Nanobody design against a Bragavirus tail fiber protein

A methionine sits on a loop of this Bragavirus tail fiber protein, with greasy helical leucines on one side and polar residues on the other. What should a nanobody offer such a mixed surface? Every structure here is computed, as is every gain, loss and tie.

Target, possibly a single domain: MKLTEERKTKLNALIRTLLHNGKNEIVFKKKDNSVRVIRCTLDYDIIPTEYHPKQDDSKLLTEKETKTPSYIRVFDTEINAWRSIITENIISVNSMLYEEILRLV

Starting nanobody: QVQLVESGGGLVQAGGSLRLSCVVSGSISSNTNFGWYRQAPGKQRELVAAIMNGRIPMYVDSVKGRFTISKDNAKKTVYLQMNSLKPEDTADYFCNLRDFRVLLGNVWGQGTQVTVSS

Computed backbone of the complex, before any changes:
């Protein structure tokens, strides 16, 4: 079922709140129907300093994510790289199913 | 191995209150989601409230303002304070713990029955 733009924004905000609080796990489906597990964070206390965006880049990244609520950039802690995840392709966040998360937005 | 034991259910009149308890045998960490779920007869189990990432309480709309999830780390106990109870809150209530560091970190309690009479 397609989400309204308001619910997409709330879902993005909820997931970003979780990501800023420690280490997280997102399970999502790629276009080729493969399922991926990513261990990730937006908690800058966890992200190594050399991977922090520069001050100006950090502001730009935040503004882009706010304007495009259909995806979230996350830091993948297993490969030490930034990744983008389409929120509608998420199967679970921290072992909570996408359907359960939607009931909280 | 983590185990969960619920208590505090019972019969209460509409408008009343109950406090459910869930005692955890094991550690509660920042990698842990704690949830209260409920299942009414003939219905699917549904989320009611959660403590996400060890510290962030969240609620479904039907219980916001009436239910409060909390934990006491010293007692290894998670609570669900249920106020202004309605007959539609009648269900078996289950606590759930998910430690997303491990593949099989999903643990359920046995449930405690809440019955709200009109």
């Amino acid at each position: 079922m397609k989400l309204t733009e308001e619910r997409k924004t709330k879902l993005n905000a909820l997931i970003r709140t979780l990501l800023h609080n420690g280490k997280n796990e997102i399970v999502f489906k790629k276009k080729d129907n493969s399922v991926r597990v990513i261990r990730c964070t937006l908690d800058y206390d966890i992200i190594p300093t050399e991977y922090h965006p520069k001050q100006d880049d950090s502001k730009l990244l935040t503004e882009k994510e706010t304007k495009t609520p259909s995806y979230i950039r996350v830091f993948d802690t297993e490969i030490n790289a930034w990744r983008s995840i389409i929120t509608e392709n998420i199967i679970s966040v921290n072992s909570m199913l996408y359907e359960e998360i939607l009931r909280l937005v | 191995q983590v185990q969960l034991v619920e208590s505090g259910g019972g019969l209460v009149q509409a408008g009343g209150s109950l406090r459910l308890s869930c005692v955890v045998s094991g550690s509660i960490s920042s990698n842990t989601n704690f949830g209260w779920y409920r299942q009414a007869p003939g219905k699917q189990r549904e989320l009611v409230a959660a403590i996400m990432n060890g510290r962030i309480p969240m609620y479904v709309d039907s219980v916001k303002g009436r239910f409060t999830i909390s934990k006491d780390n010293a007692k290894k106990t998670v609570y669900l304070q249920m106020n202004s109870l309605k007959p539609e809150d009648t269900a078996d209530y289950f606590c759930n713990l998910r430690d997303f560091r491990v593949l099989l970190g999903n643990v359920w309690g046995q449930g405690t029955q809440v019955t709200v009479s009109s």

Numbering runs sequentially along each chain, without an antibody scheme. That methionine is the target's M96. Each design is compared with the parent sequence, the best so far, and swaps are always in the binder.

Would R55I+M58V+R98H outcompete the parent sequence for the target?

Result: No, it is predicted to lose heavily, with no reliable pose. In the parent, CDR2's R55 hydrogen-bonds to target N21 and M58 rests on target L14 and L104, while CDR3's R98 forms a salt bridge with target E100. Any of these swaps could be responsible.

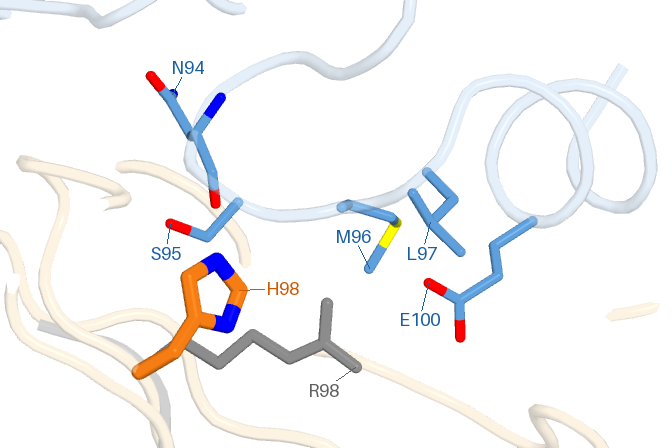
R98H overlaid on the parent's pose near target S95 and E100, with the old side chain gray, the new orange and the target blue. Only one of the repeated predictions is pictured each time, with dashes for its possible hydrogen bonds; the text follows the consensus of the predictions, so the two can differ.

Does R55N+M58W help or harm binding?

Result: It harms predicted binding badly, and the model finds no convincing placement. Asparagine may fall short of target N21, or tryptophan may crowd the target's leucines.

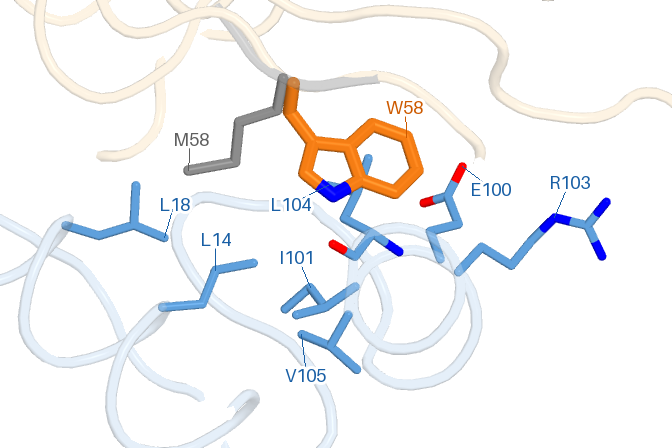
M58W overlaid on the parent's pose near target L14, L18 and L104.

How is binding affected by N53V+F100N?

Result: Very negatively, in the prediction. CDR2's N53 hydrogen-bonds to target N24, N94 and the backbone of L18 and N21, whereas valine merely leans on N21. In CDR3, the new N100 keeps touching target N94 but trades a backbone bond to R39 for a bond to the K23 backbone. Losing the polar network at 53 is a likely cost, though it is not isolated.

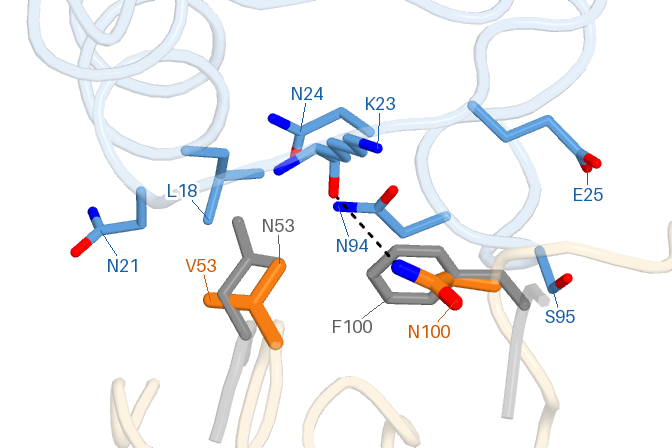
N53V+F100N beside target L18, N21, K23, N24 and N94.

Would M58L+F100Y outcompete the parent?

Result: Plausibly not; the predictions are evenly matched, so the parent stays. Leucine covers the same target leucines as methionine. Tyrosine keeps a ring on target N94, adds S95, and bonds to the K23 backbone in place of R39. Both swaps preserve the side chain's character, which may explain the tie.

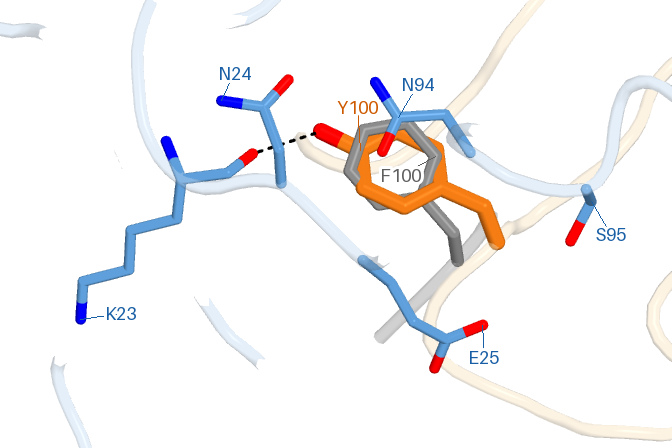
F100Y beside target K23, N94 and S95.

Does N31R, in CDR1, help or harm?

Result: It harms predicted binding. Asparagine only grazes target K23, while arginine hydrogen-bonds to its backbone, and binder F100 gains contact with target E25. These added contacts do not explain the decline.

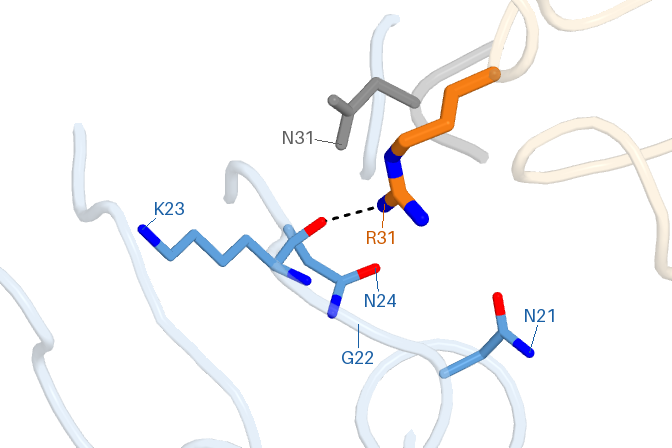
N31R beside target N21, G22 and K23.

How is binding affected by R98Y?

Result: Predicted binding drops sharply, and no dependable pose emerges. The parent's arginine lies against target S95, bonds to its backbone and pairs with E100. Tyrosine has no positive charge, so this lone swap suggests that the salt bridge anchors the complex.

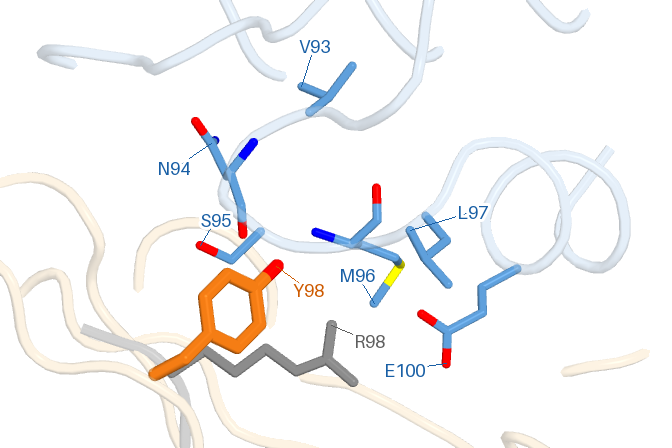
R98Y overlaid on the parent's pose near target S95, M96 and E100.

Would M58R+L104R outcompete the parent?

Result: Yes, the model expects it to, and it becomes the parent sequence. R58 still lies on target L14 and L104, as arginine's long hydrocarbon stem allows, and binder M52 now reaches both too. The binder's own position 104, in CDR3, makes no lasting contact before or after. Neither swap can claim the gain alone.

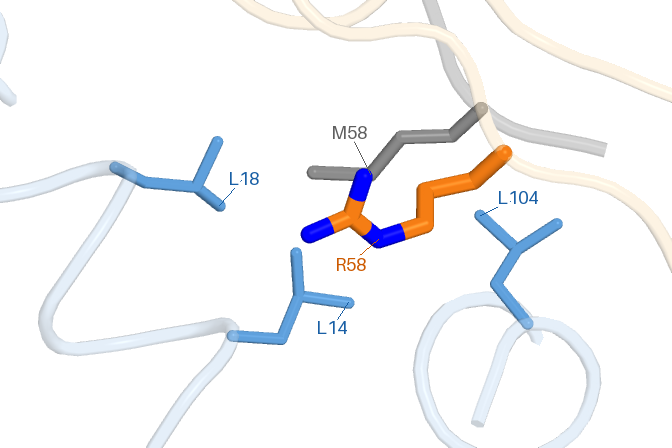
M58R beside target L14, L18 and L104.

Does V102S help or harm?

Result: Neither, really, in the prediction, and the parent is kept. This CDR3 position has no stable target contact as valine or serine, which probably explains the indifference.

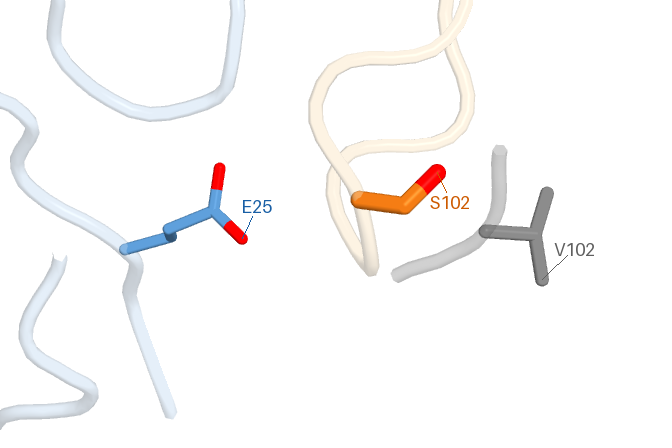
V102S near target E25, with the parent overlaid on the new pose.

How is binding affected by R101L, also in CDR3?

Result: Positively, by prediction, and the swap is carried forward. Arginine only brushes target R39. Leucine settles against K23 and R39 and makes a backbone hydrogen bond to R39, although binder M52 slips off target L14. Removing a positive charge beside these positive target residues plausibly lets the loop approach.

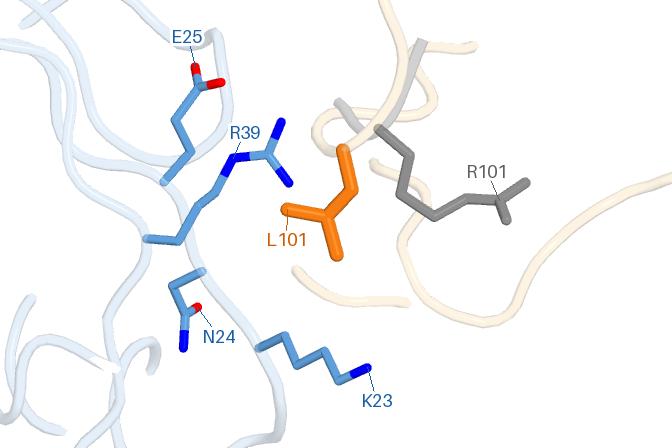
R101L beside target K23 and R39.

Would R58Y outcompete the parent?

Result: Plausibly not; the two are computed to be about level, so arginine stays. Tyrosine covers the same target L14 and L104, while binder I56 loses touch with target L18. Position 58 seems to need packing surface more than charge.

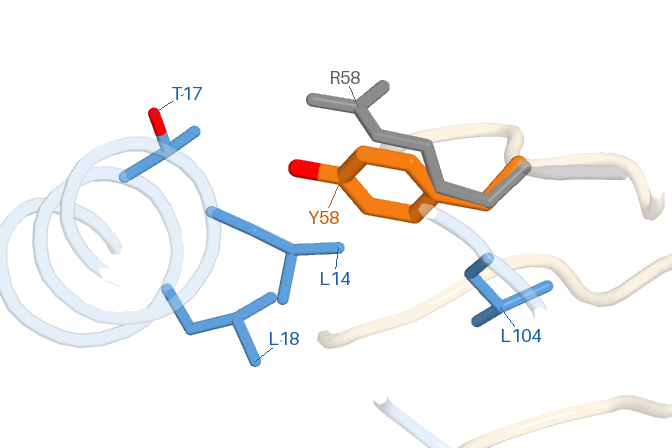
R58Y beside target L14, L18 and L104.

Does R55S+R58F+F100N help or harm?

Result: It does great harm to predicted binding, leaving no trustworthy pose. Serine shortens the side chain facing target N21, and asparagine removes the ring on target N94. Since tyrosine is tolerated at 58, the similar phenylalanine is the least likely culprit.

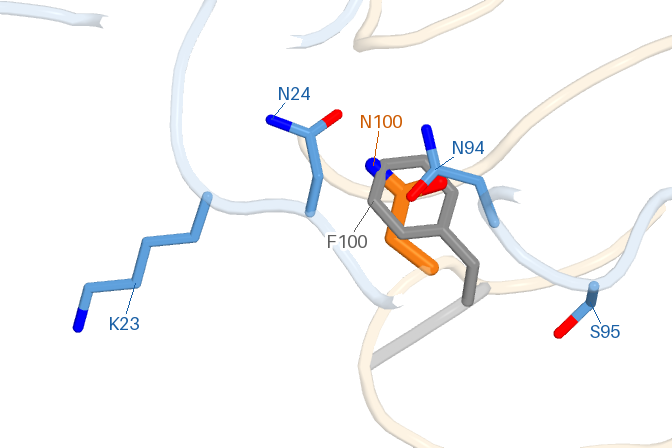
F100N beside target K23, N24 and N94.

How is binding affected by N31R+M52L+F100W?

Result: Positively, the model predicts, and this is the new parent. R31 goes from asparagine's glancing contact to lying on target N21 and G22 and bonding to the N21 and K23 backbones. In CDR2, L52 keeps target L18 and M96 and adds L14 and L104. W100 spreads from target N94 onto N24 and E25, and gains a hydrogen bond to N94, as its ring NH permits.

Elsewhere, binder N33 and R98 reach target M96, and binder R104 pairs with target E25. Binder N53 gives up its bonds to target N21 and N24, and binder R55 its bond to N21. N31R alone fares worse on an earlier parent, so either context changes its effect or its companions outweigh it.

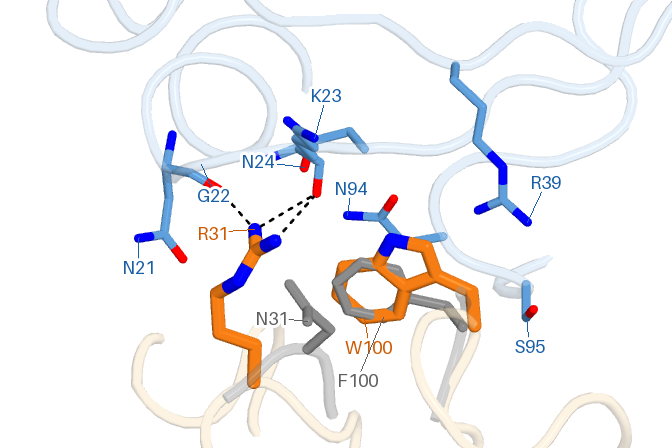
N31R+F100W beside target N21, G22, K23, N24 and N94.

Would L52D+N53L+R104S outcompete the parent?

Result: No, it is predicted to lose by far, and the pose changes. D52 keeps only target L18 from the greasy patch and bonds to N94. L53 takes over that patch, abandoning asparagine's bonds to target N94 and the L18 backbone. S104 loses the salt bridge to target E25. The shift may reflect the binder keeping charged aspartate away from a hydrophobic surface.

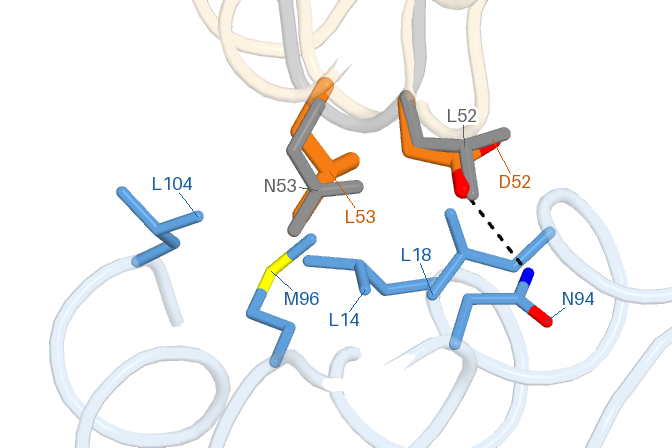
L52D+N53L near target L14, L18, N94 and M96, with the parent overlaid on the new pose.

Does A50P+Y59H help or harm?

Result: It harms predicted binding severely, and no pose is credible. Both original CDR2 residues only skim the target near its L104, so contacts explain little. Proline may distort the strand supporting the loop.

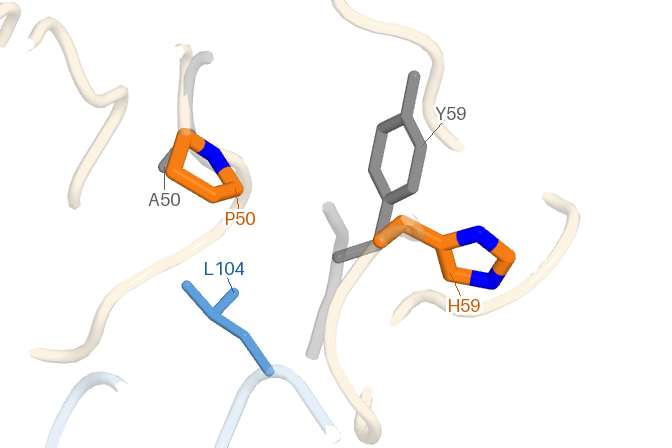
A50P+Y59H overlaid on the parent's pose near target L104.

How is binding affected by N33S+R58N?

Result: Very negatively, as modelled. CDR1's N33 bonds to the target's N94 backbone and touches M96, while serine holds neither. N58 still touches target L104 but loses L14 and arginine's bond to the L104 backbone. New contacts from binder N53 to target N24 and binder W100 to target K23 do not compensate. Both replacements may simply be too short.

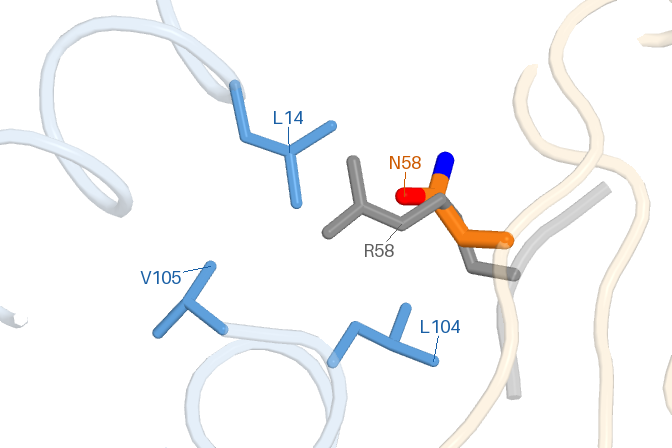
R58N beside target L14, L104 and V105.

Would N33D+L101K outcompete the parent?

Result: No, it is expected to lose heavily, with no settled pose. Aspartate lacks the amide that can donate a hydrogen bond to the target's N94 backbone. Lysine returns a positive charge near target K23, which L101 now only grazes. Either change could matter.

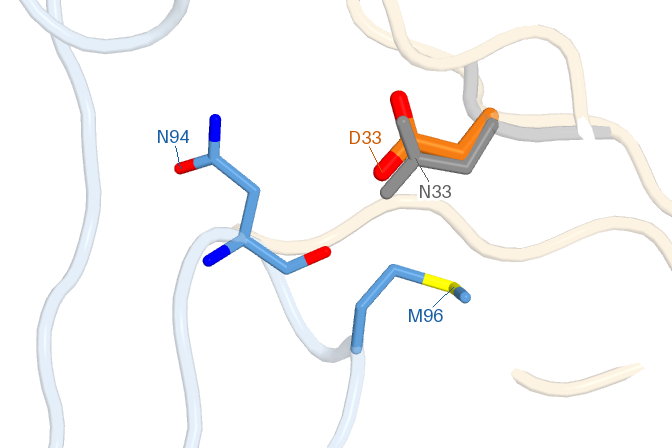
N33D overlaid on the parent's pose near target N94 and M96.

The best design overall carries N31R+M52L+M58R+F100W+R101L+L104R. It is predicted to bind far better than the start, with a confidently modelled interface.

Final nanobody: QVQLVESGGGLVQAGGSLRLSCVVSGSISSRTNFGWYRQAPGKQRELVAAILNGRIPRYVDSVKGRFTISKDNAKKTVYLQMNSLKPEDTADYFCNLRDWLVLRGNVWGQGTQVTVSS

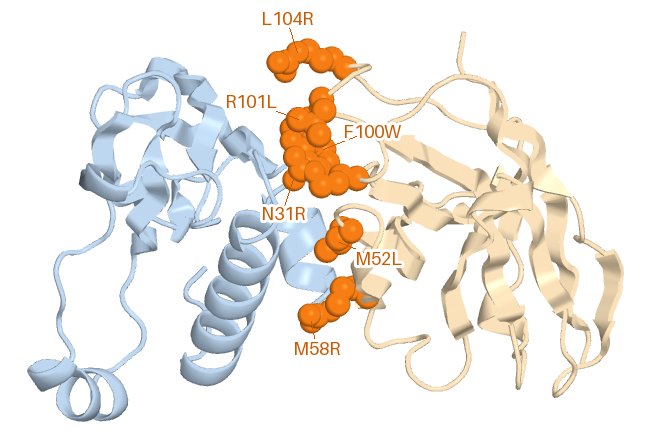
The final complex, with the target pale blue, the binder pale orange and the changed side chains as orange spheres.

What, then, does this target want? The predictions favor arginine at binder 98, facing target E100 alongside the framework's Y37. They favor covering target L14, L18, M96 and L104 with a hydrophobic residue at binder 52 and a substantial side chain at 58, where methionine, leucine, arginine and tyrosine all serve. Around target N94, they favor asparagines at binder 33 and 53 and an aromatic ring at 100, though this evidence comes from combined swaps. Binder R31 and R104 add polar contacts at the edges, without demonstrated benefit of their own.

The predictions favor leucine over a positive residue at binder 101, near target K23 and R39. They argue against replacing binder R98 and, less certainly, against replacing R55, shortening 58, putting aspartate at 33 or 52, or placing proline at 50.